# Fitting a minibinder to a CarD family transcriptional regulator

The target, a CarD family transcriptional regulator from Alphaproteobacteria, poses a mixed chemical problem. Its binding site is mostly strand, with nonpolar side chains to cover, backbone groups that need hydrogen-bond partners, and arginines nearby. A helical binder of 65 residues has to meet these needs with side chains of suitable size, polarity and charge.

Target sequence: MPSKKLDFKTGQYVVYPTQGVGKLLRIEEQTIAGQKIKMLVIDFDRNHMTLRVPVDRAEISGLRPLTSAKKMDEAIASAKGKAGAKRMIWARRAQQYEENINSGDPMKLAEVVRDLQRRSASDTMTFSARQLYLRALERMAQEFAVLHKMDLDAASEKIEDILGVPKEIDLNAADEDDEDDEEPDEDES

Starting binder sequence: NIEQWGENFKFFIEYFFGDDSPEITKKFKKFFKKYKDEAPNIPDDDDDFLDLLDKALTEFLAELQ

In silico complex, binder last:
Amino acid sequence: MPSKKLDFKTGQYVVYPTQGVGKLLRIEEQTIAGQKIKMLVIDFDRNHMTLRVPVDRAEISGLRPLTSAKKMDEAIASAKGKAGAKRMIWARRAQQYEENINSGDPMKLAEVVRDLQRRSASDTMTFSARQLYLRALERMAQEFAVLHKMDLDAASEKIEDILGVPKEIDLNAADEDDEDDEEPDEDES
Amino acid sequence: NIEQWGENFKFFIEYFFGDDSPEITKKFKKFFKKYKDEAPNIPDDDDDFLDLLDKALTEFLAELQ
């Protein structure tokens, strides 16, 4: 008699922490290894991946509906703030950023974007910091794009415009002299 | 692709055994590594994909016996 806490519907956009935004194509029942299993068939077009998630495992796996527009706006607003203090060496900070990205939480994604965004047009960053930033931005942009009915590239640009991130100079040219502008952070050990 | 198929496979392992067995996880990793070396092309067709998944899960369950 109690209703389910989460109820997924065909055609709904959903978020899986390690894959990002996907679309629920259908709910189907199949016999697998001798058992009838009802499963969600979810398409993650950008990854060229289809996942089949047993309905009984969906919530536990971290699958969720899209965040609200209000909560996305709050996350973006939090990314406008000053970068957090560098109290840890880069290796530890990078691990924390990785965990934030894999959490699927918009506020934690916003922390990565806040801390790793370029702050002037001439700034360059290490390959590893750039990759973490781009992954976090893409995850936010995927939800933003669906919420606001725009394509992913437009969503990324819109988020960066809201944040005030300087327009990038040709990325191929920037890669030529790839020194870590952040330095091995915190010369502390 | 084989990594996508492996992710699906993991959901079904967790369905059958729960997510509280490090030993099942270790055996899955060994099974998946062996299976990857000899895995056929992962089919795009839904029925063929499910057949491959069913066969792999049945084989894995038999190895746990």

All structures here are computed, and so are the effects on binding, which no experiment has tested. Each variant makes one or more changes to the reference, meaning the best binder so far, and is compared with it.

## 1. What does L50H do on helix 3?

Binder L50 rests against target Q30, and the change replaces it with a polar ring. Predicted binding is essentially unchanged, and the starting design stays the reference. The variant cannot be placed reliably on the target, so whether histidine keeps the contact is unknown.

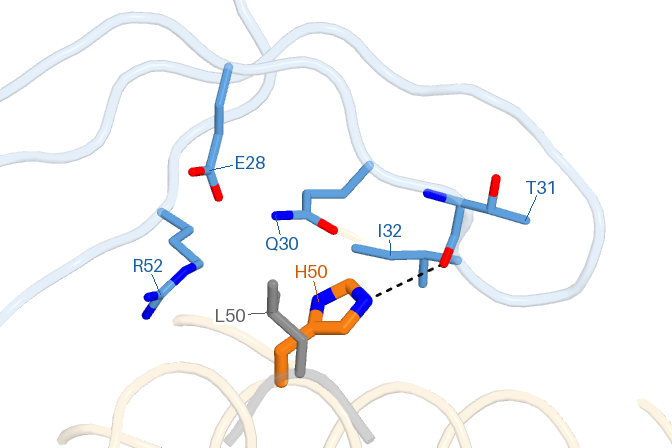
L50H near target Q30, I32 and R52, with the old side chain in gray, the new one in orange and target residues in blue. Only one of the repeated predictions is pictured each time, with dashes for its possible hydrogen bonds; the text counts only contacts that most of the models share.

## 2. How does L50M fare at the same position?

Here the leucine beside target Q30 becomes a longer, more flexible methionine. There is no clear predicted gain or loss, so L50 stays. M50 keeps the Q30 contact and also reaches target I32, M39 and R52. Touching more of the target does not by itself make a better design.

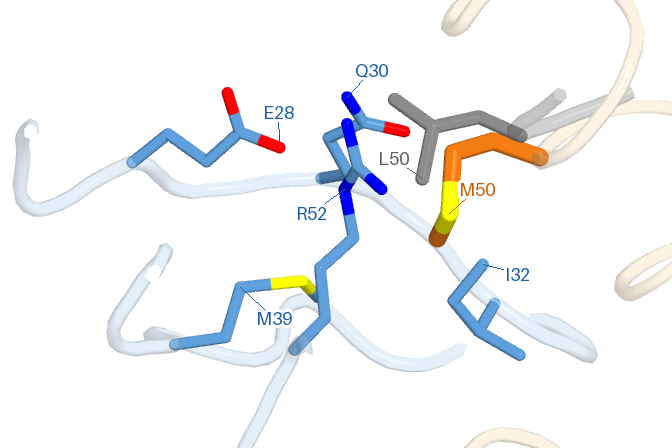
L50M with target Q30, I32, M39 and R52.

## 3. What comes of combining F16R, F49A and L57W?

Binder F16, on helix 1, lies against target A33, Q35 and I37. On helix 3, binder F49 meets target R52 and binder L57 meets target I32. Predicted binding is reduced, and none of the changes is kept.

The model settles on no dependable binding arrangement. Putting charge on a largely nonpolar patch, removing a ring or adding bulk could each be costly, and this variant cannot separate them.

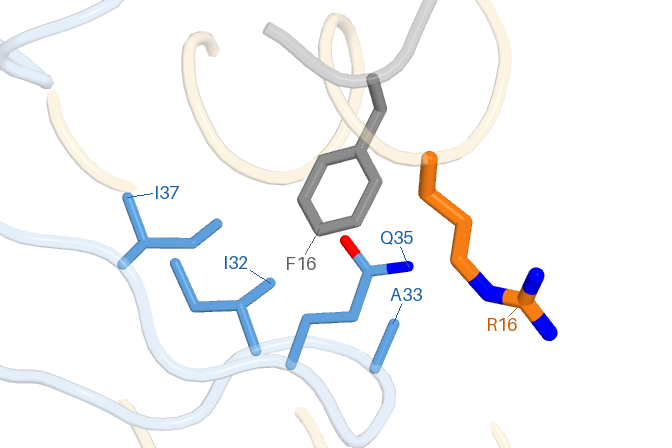
F16R with target I32, A33, Q35 and I37.

## 4. How does helix 1 respond to Q4V, N8Y and Y15D?

Binder Q4 touches target M49. Binder N8 hydrogen-bonds to the backbone of target T50 and R52 and leans on L51, while binder Y15 covers target I37, P54, D56 and R57. The result is a predicted loss, and the reference stands.

The new contacts are too uncertain to describe. Tyrosine probably cannot reproduce the short amide's backbone bonds, and D15 would trade a broad ring for a negative charge near target D56. Neither explanation is tested alone.

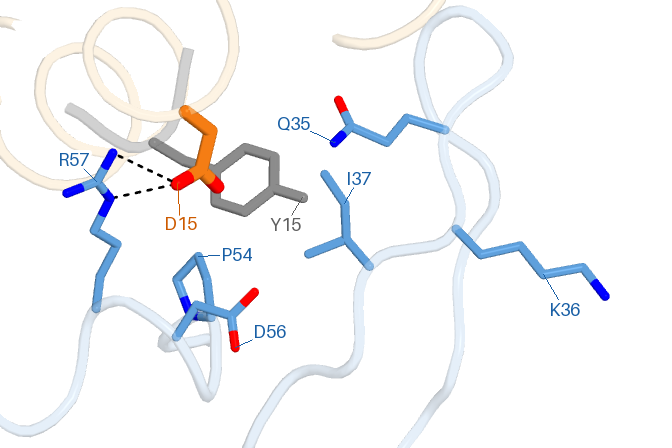
Y15D with target I37, P54, D56 and R57.

## 5. What happens with N8Y, D19Y and L50K?

These changes replace binder N8, which bonds to the target backbone; binder D19, a loop residue in a salt bridge with target R57; and binder L50, beside target Q30. Predicted binding falls, and the variant is set aside.

Its position on the target is unresolved. Giving up both the amide and the salt bridge is a plausible cause, and the lysine adds positive charge near target R52. N8Y appears in this variant and the previous one, but always in company.

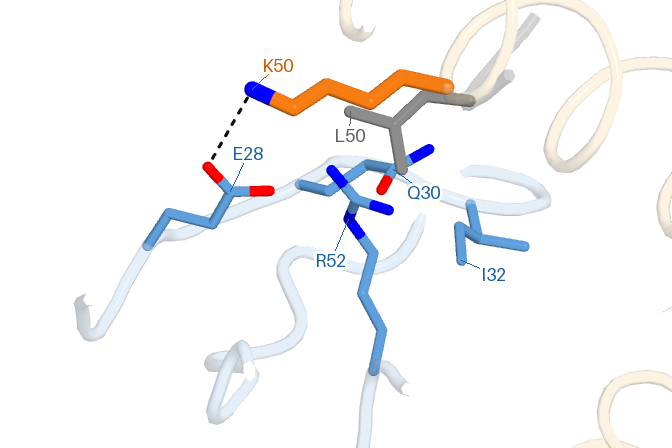
L50K with target E28, Q30, I32 and R52.

## 6. What is the effect of F12Y, E14W and L50F?

Binder F12 sits among target I32, I37, M39, R52 and P54. Binder E14 forms a salt bridge with target R57, and binder L50 touches target Q30. Together the changes reduce predicted binding, so the starting design remains the reference.

No trustworthy complex emerges. All three new side chains are larger, which makes crowding one possibility; a hydroxyl in the mostly nonpolar surroundings of binder position 12 is another.

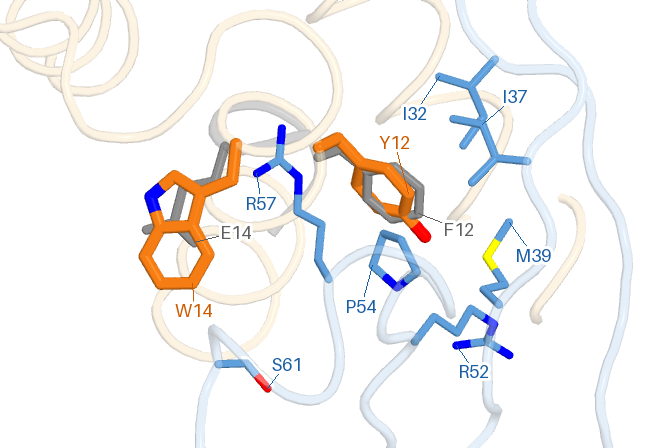
F12Y and E14W with target I32, I37, M39, P54 and R57.

## 7. What does F11L do to the fit of helix 1?

The ring of binder F11 contacts target Y16, L51 and V53. With leucine in its place, predicted binding is improved, and this variant becomes the reference.

L11 keeps target L51 and V53 and lets go of Y16. Since this is the only change, it earns the credit. A smaller, branched side chain probably fits these aliphatic residues more comfortably and may let the helix settle against the strand.

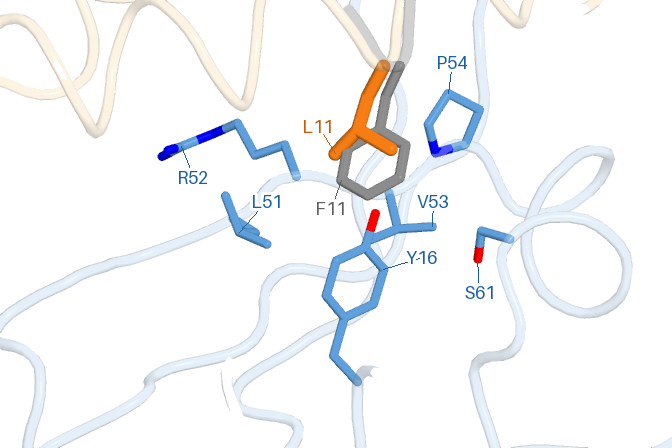
F11L with target Y16, L51 and V53.

## 8. Where does F49L leave the design?

In the current reference, binder F49 on helix 3 only grazes target R52. Predicted binding holds about level with leucine, and F49 is retained. L49 makes no persistent contact with the target, which suggests that the ring contributes little directly to the interface.

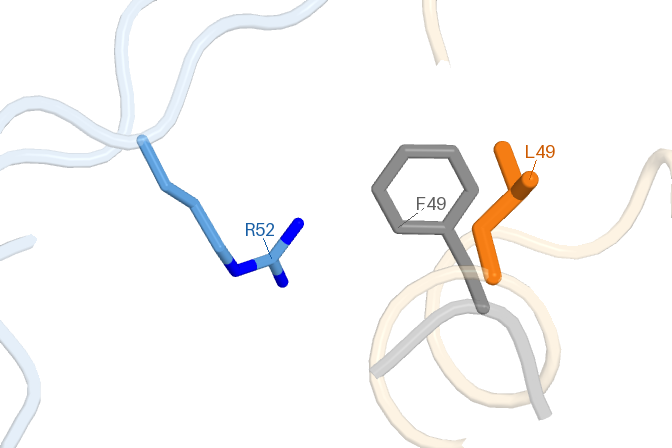
F49L with target R52.

## 9. How does N8L play out against the target strand?

Binder N8 bonds to the backbone of target T50 and R52 and touches L51; leucine is similar in size but nonpolar. The change brings a predicted loss and is dropped.

L8 still touches target L51, but the hydrogen bonds are gone, as is a contact between binder Q4 and target T50. An asparagine amide can both donate and accept hydrogen bonds, which suits an exposed strand edge. Leucine likely covers those backbone groups without satisfying them, a reading consistent with both N8Y variants.

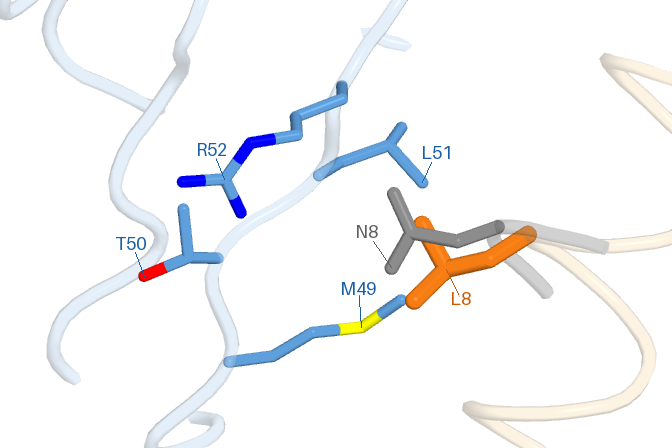
N8L with target M49, T50, L51 and R52.

## 10. What follows from F12P?

This puts proline within helix 1, where binder F12 contacts target I32, I37, M39, R52 and P54. Predicted binding is greatly reduced, and F12 stays in the reference.

The model cannot tell how this variant sits. Proline lacks the backbone NH that a helix needs, so it probably distorts the segment that also carries binder N8, L11 and Y15.

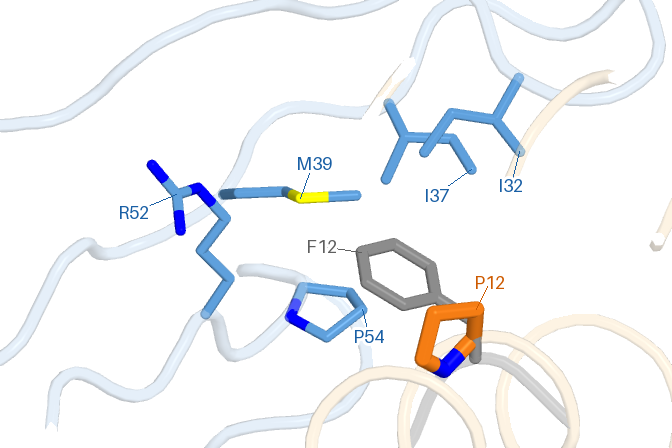
F12P with target I32, I37, M39, R52 and P54.

## 11. What does L11W do at this nonpolar patch?

Binder L11, lying against target L51 and V53, becomes a bulky tryptophan. Predicted binding is reduced, so leucine is kept.

W11 hydrogen-bonds to target Y16 and touches Y16 and S61, but leaves L51 and V53. Binder E14 gains a hydrogen bond to target R57 involving the backbone, while binder D19 loses its salt bridge to that arginine. The large ring appears to shift the interface, and the new bonds apparently do not repay what is lost.

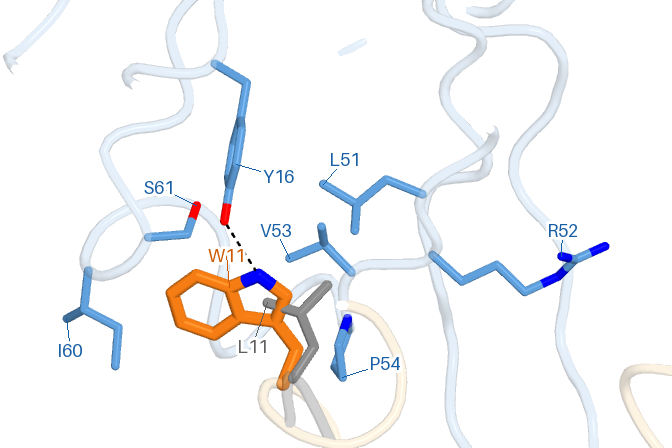
L11W with target Y16, L51, V53 and S61.

## 12. How do L11R and G18T act together?

Binder L11 contacts target L51 and V53, and binder G18, in the loop after helix 1, just brushes target R57. The pair gives a predicted loss, and neither change is carried forward.

R11 hydrogen-bonds to target Y16 and keeps L51 but not V53. T18 rests against target R57, and binder Y15 gains a backbone-mediated hydrogen bond to R57, while the salt bridge from binder D19 disappears. The pattern resembles L11W and suggests that bonding to Y16 is a poor exchange, though replacing the flexible glycine may also contribute.

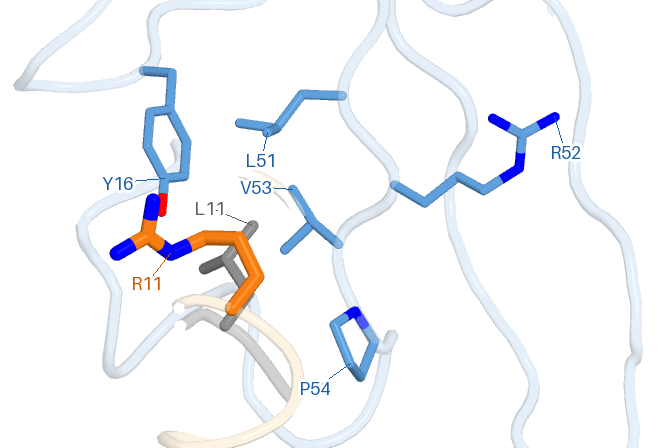
L11R with target Y16, L51 and V53.

## 13. What do E14D, D45N and T58K add up to?

Binder E14 forms a salt bridge with target R57, binder D45 lies in a loop with no lasting target contact, and binder T58 on helix 3 scarcely reaches target A33. The outcome is a predicted gain, and all three changes enter the reference.

The longer K58 now lies against target A33, perhaps using the nonpolar part of its side chain. D14 only skims target R57, and N45 still has no regular partner on the target. The lysine contact is a possible reason, but no change is isolated. The design can evidently tolerate losing the salt bridge at binder position 14.

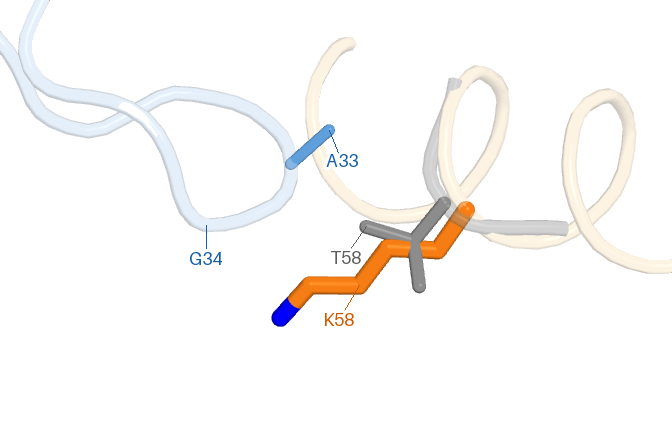
T58K with target A33 and G34.

## 14. How does L11Y compare with the reference?

Tyrosine replaces binder L11, which sits against target L51 and V53. The predicted loss is large, and leucine remains.

There is no reliable picture of the bound variant. Tyrosine restores an aromatic ring and adds a hydroxyl, which may be hard to accommodate here. That fits leucine's advantage over the other, larger side chains tried, although the contacts cannot explain the size of the drop.

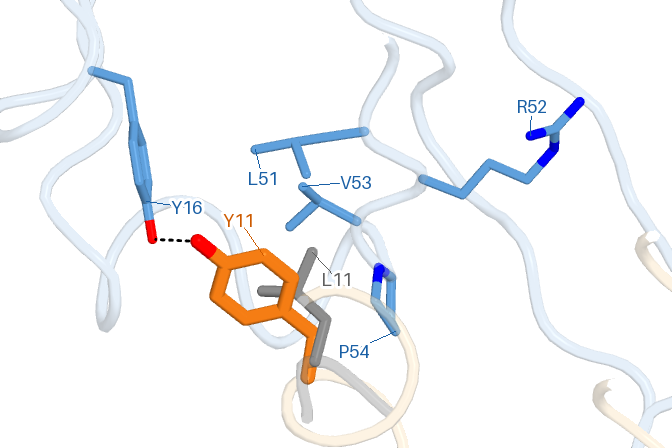
L11Y with target Y16, L51 and V53.

## 15. What results from pairing Q4E with F12L?

Binder Q4 touches target M49 and T50 and hydrogen-bonds to the T50 backbone. Binder F12 contacts target I32, I37, M39, R52 and P54. Predicted binding is improved, and both changes are adopted.

E4 keeps the same contacts as glutamine. L12 retains only target I32, while binder L57 gains a contact with target A33. A smaller side chain may let the helices seat more easily, or the added negative charge may suit this arginine-bearing surface. The contacts do not settle which change matters.

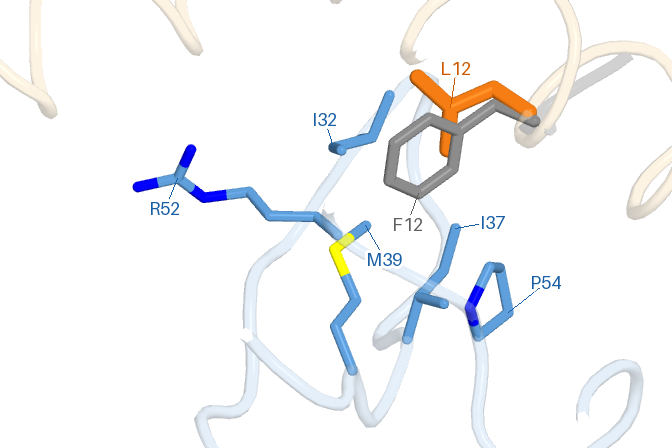
F12L with target I32, I37, M39, R52 and P54.

## Which design comes out best?

The best design carries Q4E, F11L, F12L, E14D, D45N and T58K. Its predicted binding is greatly improved over the start, and its interface is modeled with confidence.

Final binder sequence: NIEEWGENFKLLIDYFFGDDSPEITKKFKKFFKKYKDEAPNIPDNDDDFLDLLDKALKEFLAELQ

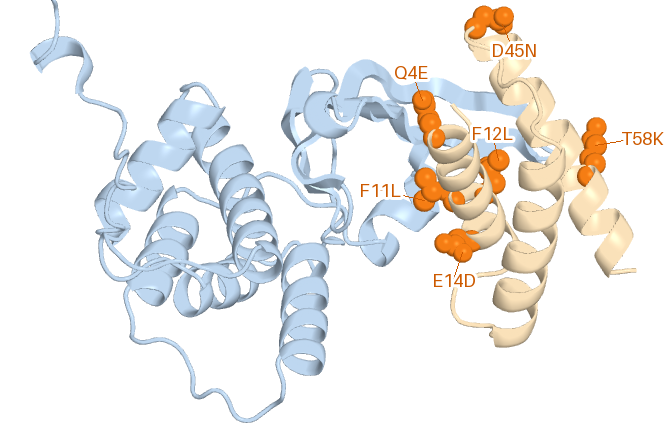
The whole final complex, with the target in pale blue, the binder in pale orange and side chains that differ from the start as orange spheres.

## What does this target want from a binder?

The predictions favor a helix held to the target strand by polar side chains and seated on compact nonpolar ones. The clearest preferences are an amide at binder position 8, bonding to the backbone of target T50 and R52, and leucine at position 11, against target L51 and V53. Binder E4 adds a bond to the target T50 backbone and binder L12 meets target I32, though these two are supported only as a pair.

Around them, the favored design keeps aromatic binder Y15 and F16 over target I37, and acidic binder D19 facing target R57 and D46 facing target R26 and R52. Binder D54 bonds to the backbone of target A33, which binder L57 and K58 also touch. None of these positions is tested alone. Binder positions 49 and 50 tolerate the single changes tried, without a predicted gain.

The predictions argue against losing the hydrogen bonds at binder position 8, placing bulky or charged side chains at position 11, and putting proline at position 12. They favor a comfortable fit over extra contacts, especially when those contacts come at the cost of the existing nonpolar packing and the salt bridge from binder D19.